Researcher: The target is a bacterial O-methyltransferase, with this sequence: MALLNWHEDFIVNLVSLVRPKIYVELGIYHCALFNRLVPFAEQLIGVDISTEAGKYMQQSSKTRFFNGTTQEFAEEVRGNTFQIDMLFIDADHSKEAVLQDFKDFFPFVAPHGLVLLHDTHPGNEQMIQPEWCGTAYLAIDELLREAGSSYELMTIPISPGLTICRKRQVQLAWQEK

The starting minibinder has this sequence: SREEIRRAVRELLREAAEGLRRARTDEERMEVLEKFHERRREMFRRFGLSEEEQRYIEMIQNLVIIALDLMPR

Computed backbone of the complex, before any changes:
Amino acid sequence: MALLNWHEDFIVNLVSLVRPKIYVELGIYHCALFNRLVPFAEQLIGVDISTEAGKYMQQSSKTRFFNGTTQEFAEEVRGNTFQIDMLFIDADHSKEAVLQDFKDFFPFVAPHGLVLLHDTHPGNEQMIQPEWCGTAYLAIDELLREAGSSYELMTIPISPGLTICRKRQVQLAWQEK
Amino acid sequence: SREEIRRAVRELLREAAEGLRRARTDEERMEVLEKFHERRREMFRRFGLSEEEQRYIEMIQNLVIIALDLMPR
Repeated sequence: MALLNWHEDFIVNLVSLVRPKIYVELGIYHCALFNRLVPFAEQLIGVDISTEAGKYMQQSSKTRFFNGTTQEFAEEVRGNTFQIDMLFIDADHSKEAVLQDFKDFFPFVAPHGLVLLHDTHPGNEQMIQPEWCGTAYLAIDELLREAGSSYELMTIPISPGLTICRKRQVQLAWQEK
Repeated sequence: SREEIRRAVRELLREAAEGLRRARTDEERMEVLEKFHERRREMFRRFGLSEEEQRYIEMIQNLVIIALDLMPR
């Protein structure tokens, strides 16, 4: 069991219980996580700029590969009315890219749907390098400032980190705000 | 085997999640969690897992249970 990839075991177990209708993964690399989720979702969309990523994707009527940037995919789905029950942001690890992906896809997230963001708690200075966590962790402070009543965030502070975001439909009456 | 362990981890979680969903009182929730902890200890013995492996599985399962409790139905 590898601590660097603990998020994969966490996500598989969470998804096996949540059973999202539509799961979207931005940045699928070699589909190590993506393929493990196929039994537990109704539709799975993987987005990656690398054509090689698609070669690793399990062939299934449930799976779809989009070869392109996350911005290109956002443009393609702009006219669509689909709702994402769970979104995993894991493509470009820069602060700016993470924020852009969140902004582009958050409108498509279903009421009370989940957004997962990887690499949000690097354990040491080396992990800030682009090939590791990059600057993704810096996006969380900005997302917290912009949240208002639209979503809630929780960062699990076990390196390299995973942030769980829940999209809100309404404020709960007992929360008094 | 590694696959057998992964399947057991998911199965225990599914049973706990189902019990928590049905529980209507704090007492019923505590009963579900006590049973979950007991069955998890049995799984650790069955597979002969090291203390490090036990702590890892506990971390994953406890985080999933917490995440489920934060989500509305």

Modeller: All structures and binding outcomes here are computational predictions, and none has been measured.

Researcher: The first round makes Y56R and M59K in the binder's third helix. Y56 lies against target M1, L3, W6 and D9, hydrogen-bonding to D9, while M59 touches target W6 and I158. What happens?

Modeller: The pair is predicted to be very harmful, leaving no reliable binding pose. Arginine could in principle pair with D9, but two positive charges probably make poor substitutes on this largely nonpolar patch.

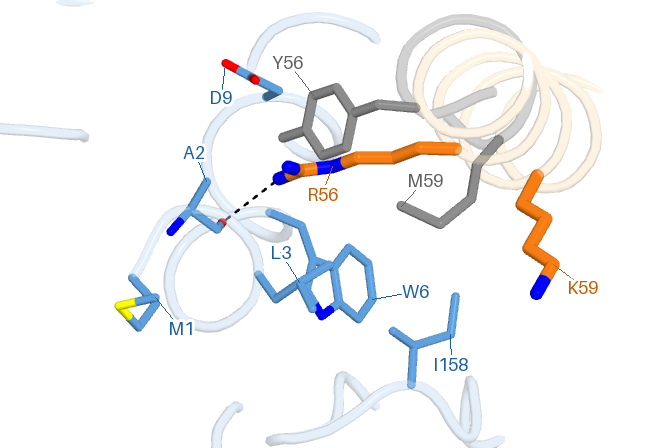
Y56R and M59K near target L3, W6, D9 and I158, with old side chains gray, new ones orange and target residues blue. Here and below, any dashes link polar atoms that lie close in one sampled model; the discussion ignores those that don't recur across predictions.

Researcher: What about I66H and L68I, on the same helix? I66 has no lasting target contact, and L68 rests on target L14 and L17.

Modeller: These are predicted to be helpful and become the baseline. H66 makes no stable contact either, and I68 keeps only L17. Binder R14 also loses target L17, and binder V64 loses target L14, so the contacts don't explain the gain.

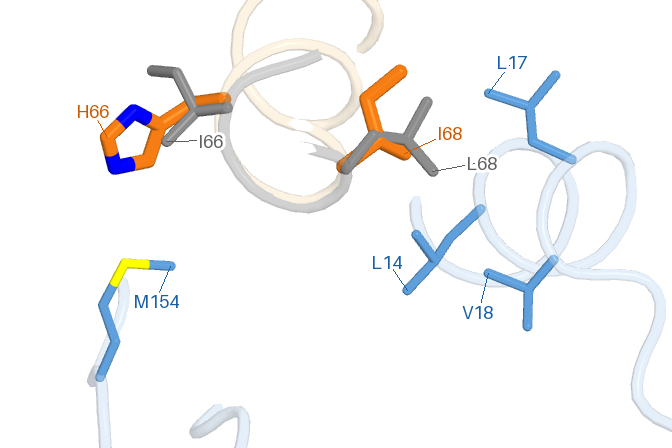
L68I and I66H with target L14, L17, V18 and M154.

Researcher: Next, Y56R comes with L63F. Y56 touches target L3, W6 and D9, and L63 meets target W6, F10 and I156.

Modeller: This combination is predicted to be severely harmful, and no convincing complex forms. Both poor results include Y56R, which suggests the tyrosine's ring and hydrogen bond matter, though phenylalanine may also crowd the target's aromatics.

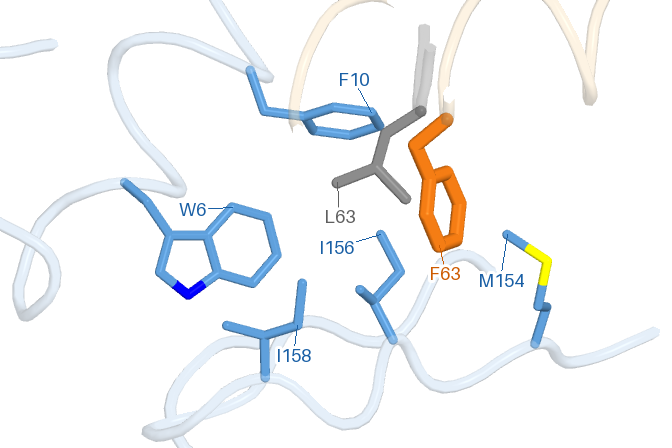
L63F overlaid on the earlier design's pose, with target W6, F10 and I156.

Researcher: How do L13P and D69Y fare? Binder L13, in the first helix, touches target N13, while D69, in the third, has no regular partner.

Modeller: They are predicted to be very harmful, with the binder's placement left uncertain. Proline lacks the backbone hydrogen that a helix needs, so it may distort the first helix. A cost from D69Y can't be excluded.

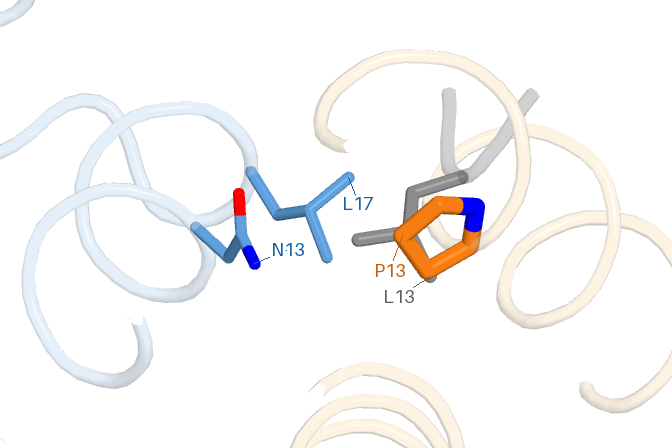
L13P beside target N13 and L17.

Researcher: Take R6E with D69I. Binder R6, in the first helix, sits near the similarly charged target R36, and D69 is again out of contact.

Modeller: The change is predicted to be harmful. E6 only grazes R36, I69 finds no partner, and binder L13 gains target L17. Relieving the repulsion sounds attractive, but glutamate may be unwelcome near target D9, or the cost may come from D69I.

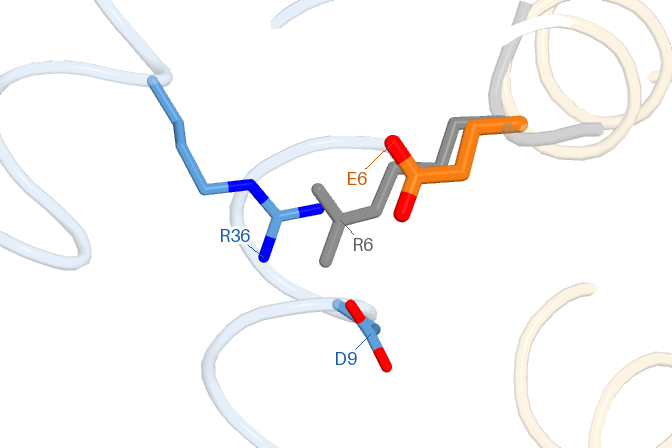
R6E with target D9 and R36.

Researcher: And R10Q with L63E? Binder R10 leans from the first helix onto target F40, and L63 contacts target W6, F10 and I156.

Modeller: That is predicted to be highly harmful, yielding no trustworthy pose. Burying glutamate among nonpolar groups would strip its water without compensation, and glutamine may cover F40 less well than arginine does.

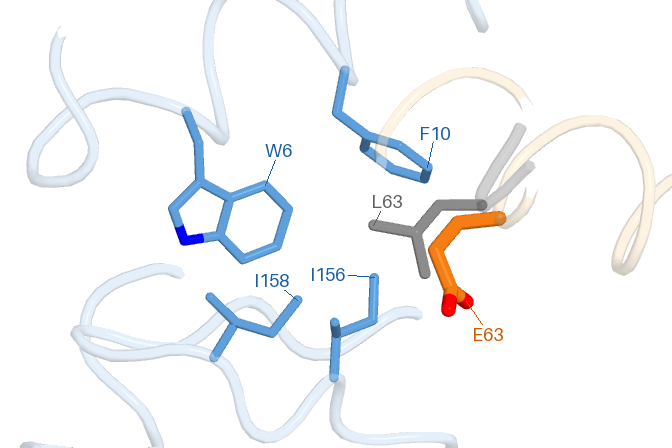
L63E laid onto the earlier design's pose, near target W6, F10 and I156.

Researcher: Now R10N and I60D. R10 touches target F40, while I60, in the third helix, sits against target W6, D9 and F10.

Modeller: Together they are predicted to be very harmful, and the binder has no well-defined position. Aspartate would put a negative charge beside two aromatic rings and the acidic D9, a likely mismatch. Shortening R10 may add to it.

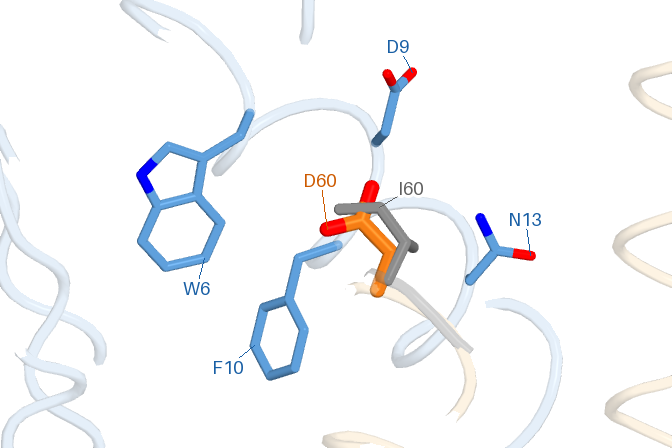
I60D superimposed on the earlier design's pose, with target W6, D9, F10 and N13.

Researcher: What of V64L and D69I? V64 faces target F10 and N13 from the third helix, and D69 holds no contact.

Modeller: These are predicted to be strongly harmful, without a dependable pose. D69I did less damage alongside R6E, so I suspect leucine is too large for the space at 64, although neither round isolates it.

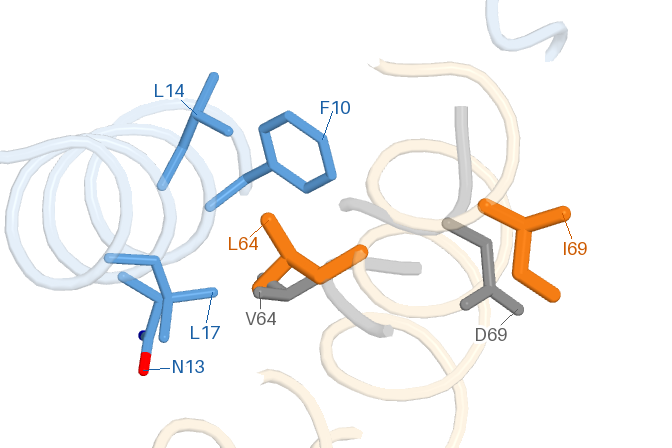
V64L and D69I with target F10, N13, L14 and L17.

Researcher: The next round pairs M59H with I60V. M59 contacts target L3, W6 and I158, and I60 contacts target W6, D9 and F10.

Modeller: It is predicted to be very harmful. H59 retains only I158, and V60 keeps D9 and F10, so both let go of W6. Binder R10 gains target S16 and binder L13 gains target L17, but these apparently can't make up for lost packing on the tryptophan.

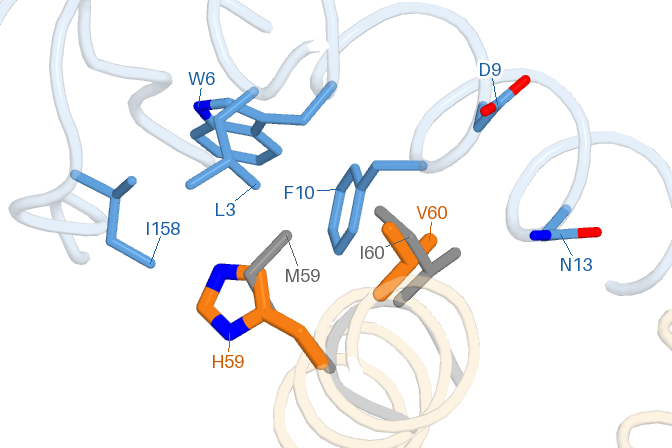
I60V and M59H with target L3, W6, D9, F10 and I158.

Researcher: In the first helix, how about R10I and A17V? Binder R10 rests on target F40, and binder A17 on target L17.

Modeller: This pair is predicted to be severely harmful. I10 still reaches F40, but V17 scarcely meets L17. Binder L13 and R14 pick up target L17, and binder I60 picks up target N13, so the contacts offer no clear explanation. Two side chains that branch near the backbone may suit this helix poorly.

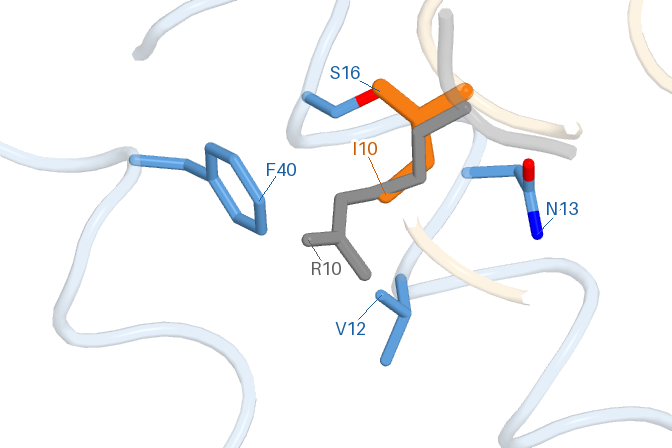
R10I with target N13, S16 and F40.

Researcher: Then come A8T in the first helix and N62D in the third. Neither original residue consistently touches the target.

Modeller: They are predicted to be harmless, changing little, and the baseline stays. The replacements also stay clear of the target, which probably explains the tolerance.

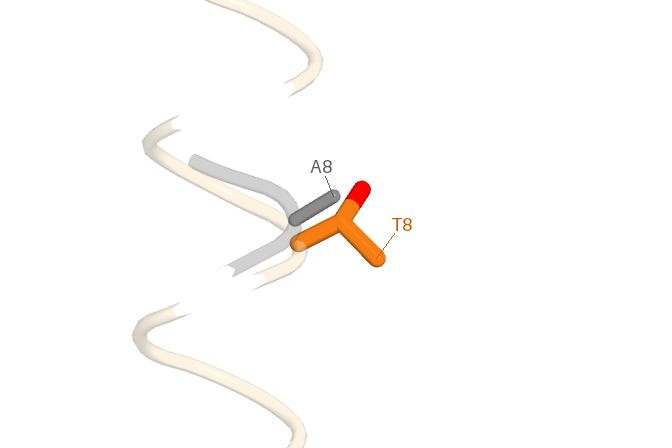
A8T, with no target residue close enough to draw.

Researcher: What do L63V and A67N do? L63 touches target W6, F10 and I156, and A67, a turn further along, touches target F10.

Modeller: They are predicted to be very harmful, with no credible pose. Asparagine's polar amide probably suits the surface around F10 badly. Valine may contribute, but the effects can't be separated.

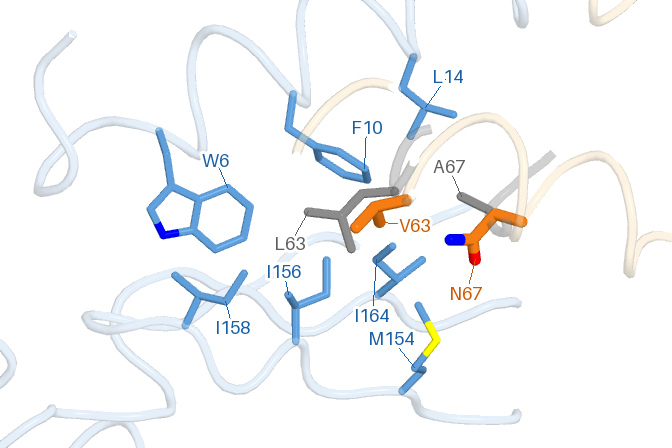
L63V and A67N placed on the earlier design's pose, with target W6, F10, L14 and I156.

Researcher: And R2E with A67V? Binder R2, at the start of the first helix, has no persistent contact, and A67 meets target F10.

Modeller: This round is predicted to be helpful, and both mutations join the baseline. V67 touches target F10 and L14, while E2 stays off the interface. Binder L13 gains target L17, binder E53 gains target M1, and binder V64 regains target L14. Valine plausibly fills a nonpolar gap, though E2 could help indirectly, since negative charge tends to stabilize the start of a helix.

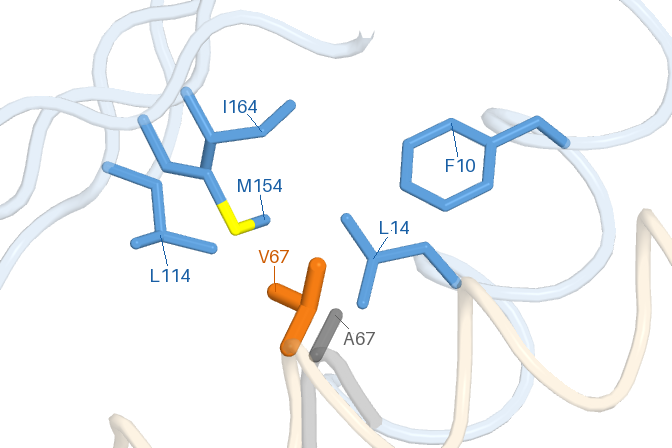
A67V with target F10, L14, L114, M154 and I164.

Researcher: Consider L13K and R73N. Binder L13 now lies on target N13 and L17, while R73, at the binder's end, has no settled contact.

Modeller: The two are predicted to be highly harmful, and the pose becomes unreliable. The likelier cause is lysine, which brings a charge to a spot where leucine covers the nonpolar L17.

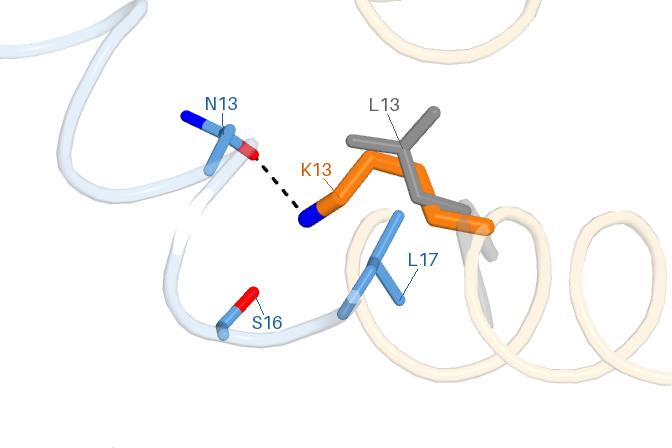
L13K beside target N13, S16 and L17.

Researcher: What about L13F with I60V? Binder L13 touches target N13 and L17, and I60 now spans target W6, D9, F10 and N13.

Modeller: Although both stay hydrophobic, they are predicted to be very harmful, giving no clear binding arrangement. Size may matter here: phenylalanine could be too bulky, and valine, also part of an earlier poor result, too short.

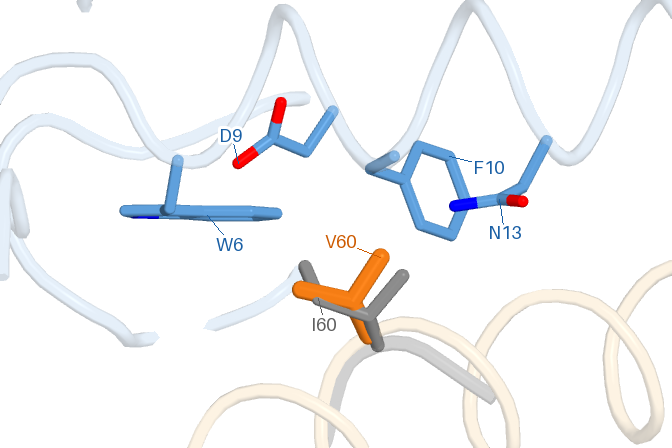
I60V with target W6, D9, F10 and N13.

Researcher: Next are L63G and M71L. L63 contacts target F10 and I156, and M71, in the loop after the third helix, contacts target V18.

Modeller: The pair is predicted to be helpful and is carried into the baseline. G63 only brushes F10, while L71 trades V18 for target L114 and R166, both on strands. Leucine may seat the tail better, or glycine may let the helix settle closer. Either way, a large side chain at 63 is dispensable in this setting, so the earlier losses there needn't reflect missing leucine contacts.

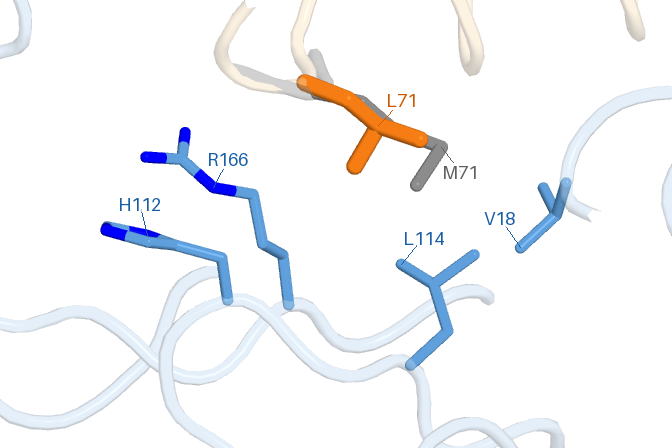
M71L with target V18, H112, L114 and R166.

Researcher: How about F36L, in the binder's second helix, with N62D? Neither position maintains a target contact.

Modeller: That is predicted to be harmless, with about the same result, so the baseline is unchanged. Neither new residue engages the target, and leucine presumably preserves enough of the nonpolar character at 36.

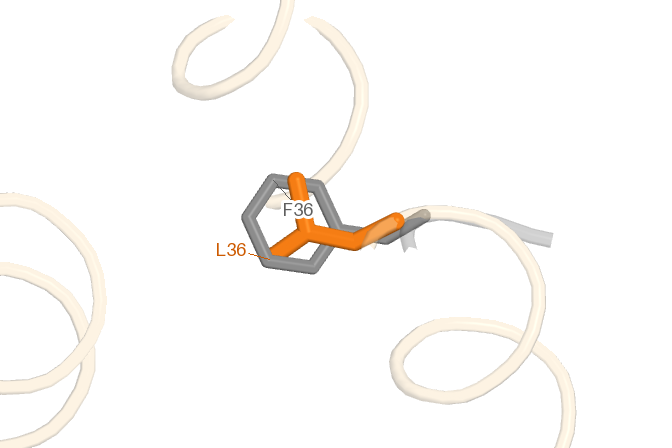
F36L, with no target residue near enough to be shown.

Researcher: And A8T with E38R, in the first and second helices? Both original residues are away from the target.

Modeller: These too are predicted to be harmless, bringing no real gain, and aren't kept. Both remain out of contact, which is probably why even a charge reversal makes little difference.

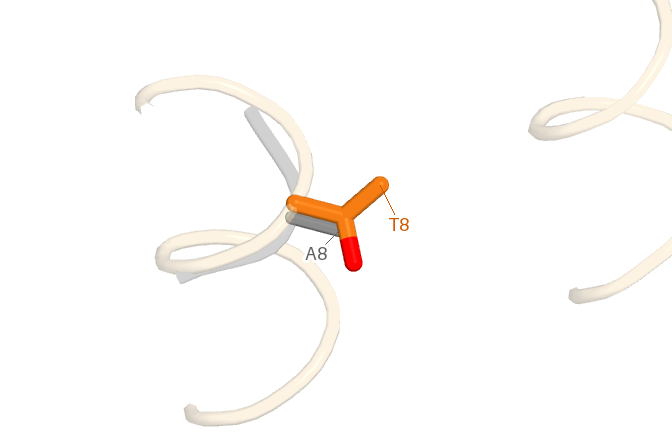
A8T, without any target residue in drawing range.

Researcher: Which design comes out best overall?

Modeller: The one carrying R2E, L63G, I66H, A67V, L68I and M71L. It is predicted to be a large improvement on the start, with a confidently modelled interface. Its sequence is: SEEEIRRAVRELLREAAEGLRRARTDEERMEVLEKFHERRREMFRRFGLSEEEQRYIEMIQNGVIHVIDLLPR

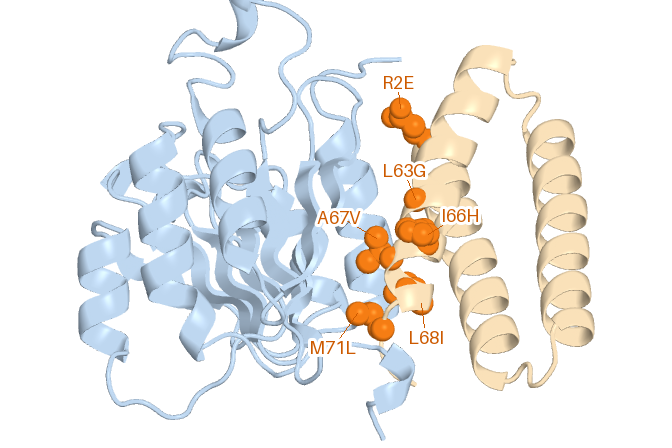
The final complex, with the target pale blue, the binder pale orange and side chains that differ from the start as orange spheres.

Researcher: So what does this target want from a binder?

Modeller: The predictions favor closely fitted, mostly nonpolar side chains along the target's helical face from W6 to L17. On the binder's third helix, that means tyrosine at 56 to cover target L3 and W6 and hydrogen-bond to D9, methionine at 59 for W6 and I158, and isoleucine at 60 for W6 and F10. Further along, they favor compact valines at 64 and 67 and isoleucine at 68 around target L14, with glycine accepted at 63. Binder H66, V67, L71 and P72 extend onto the target's strands, meeting M154, I164, L114 and H112 respectively.

On the first helix, they favor binder L13 and the small A17 against target L17, and the long binder R10 over target F40. Binder R6 forms a salt bridge with target D9 in the final model, despite the nearby target R36.

They disfavor charged or polar replacements on the nonpolar patch, proline within the first helix, extra bulk at binder 13 or 64, and shortening binder 10 or 60. Binder positions 8, 36, 38 and 62 tolerate the changes tried, whereas every round altering binder D69 fares worse despite its lack of contacts. Because the mutations all come in pairs, each single-position preference remains an inference.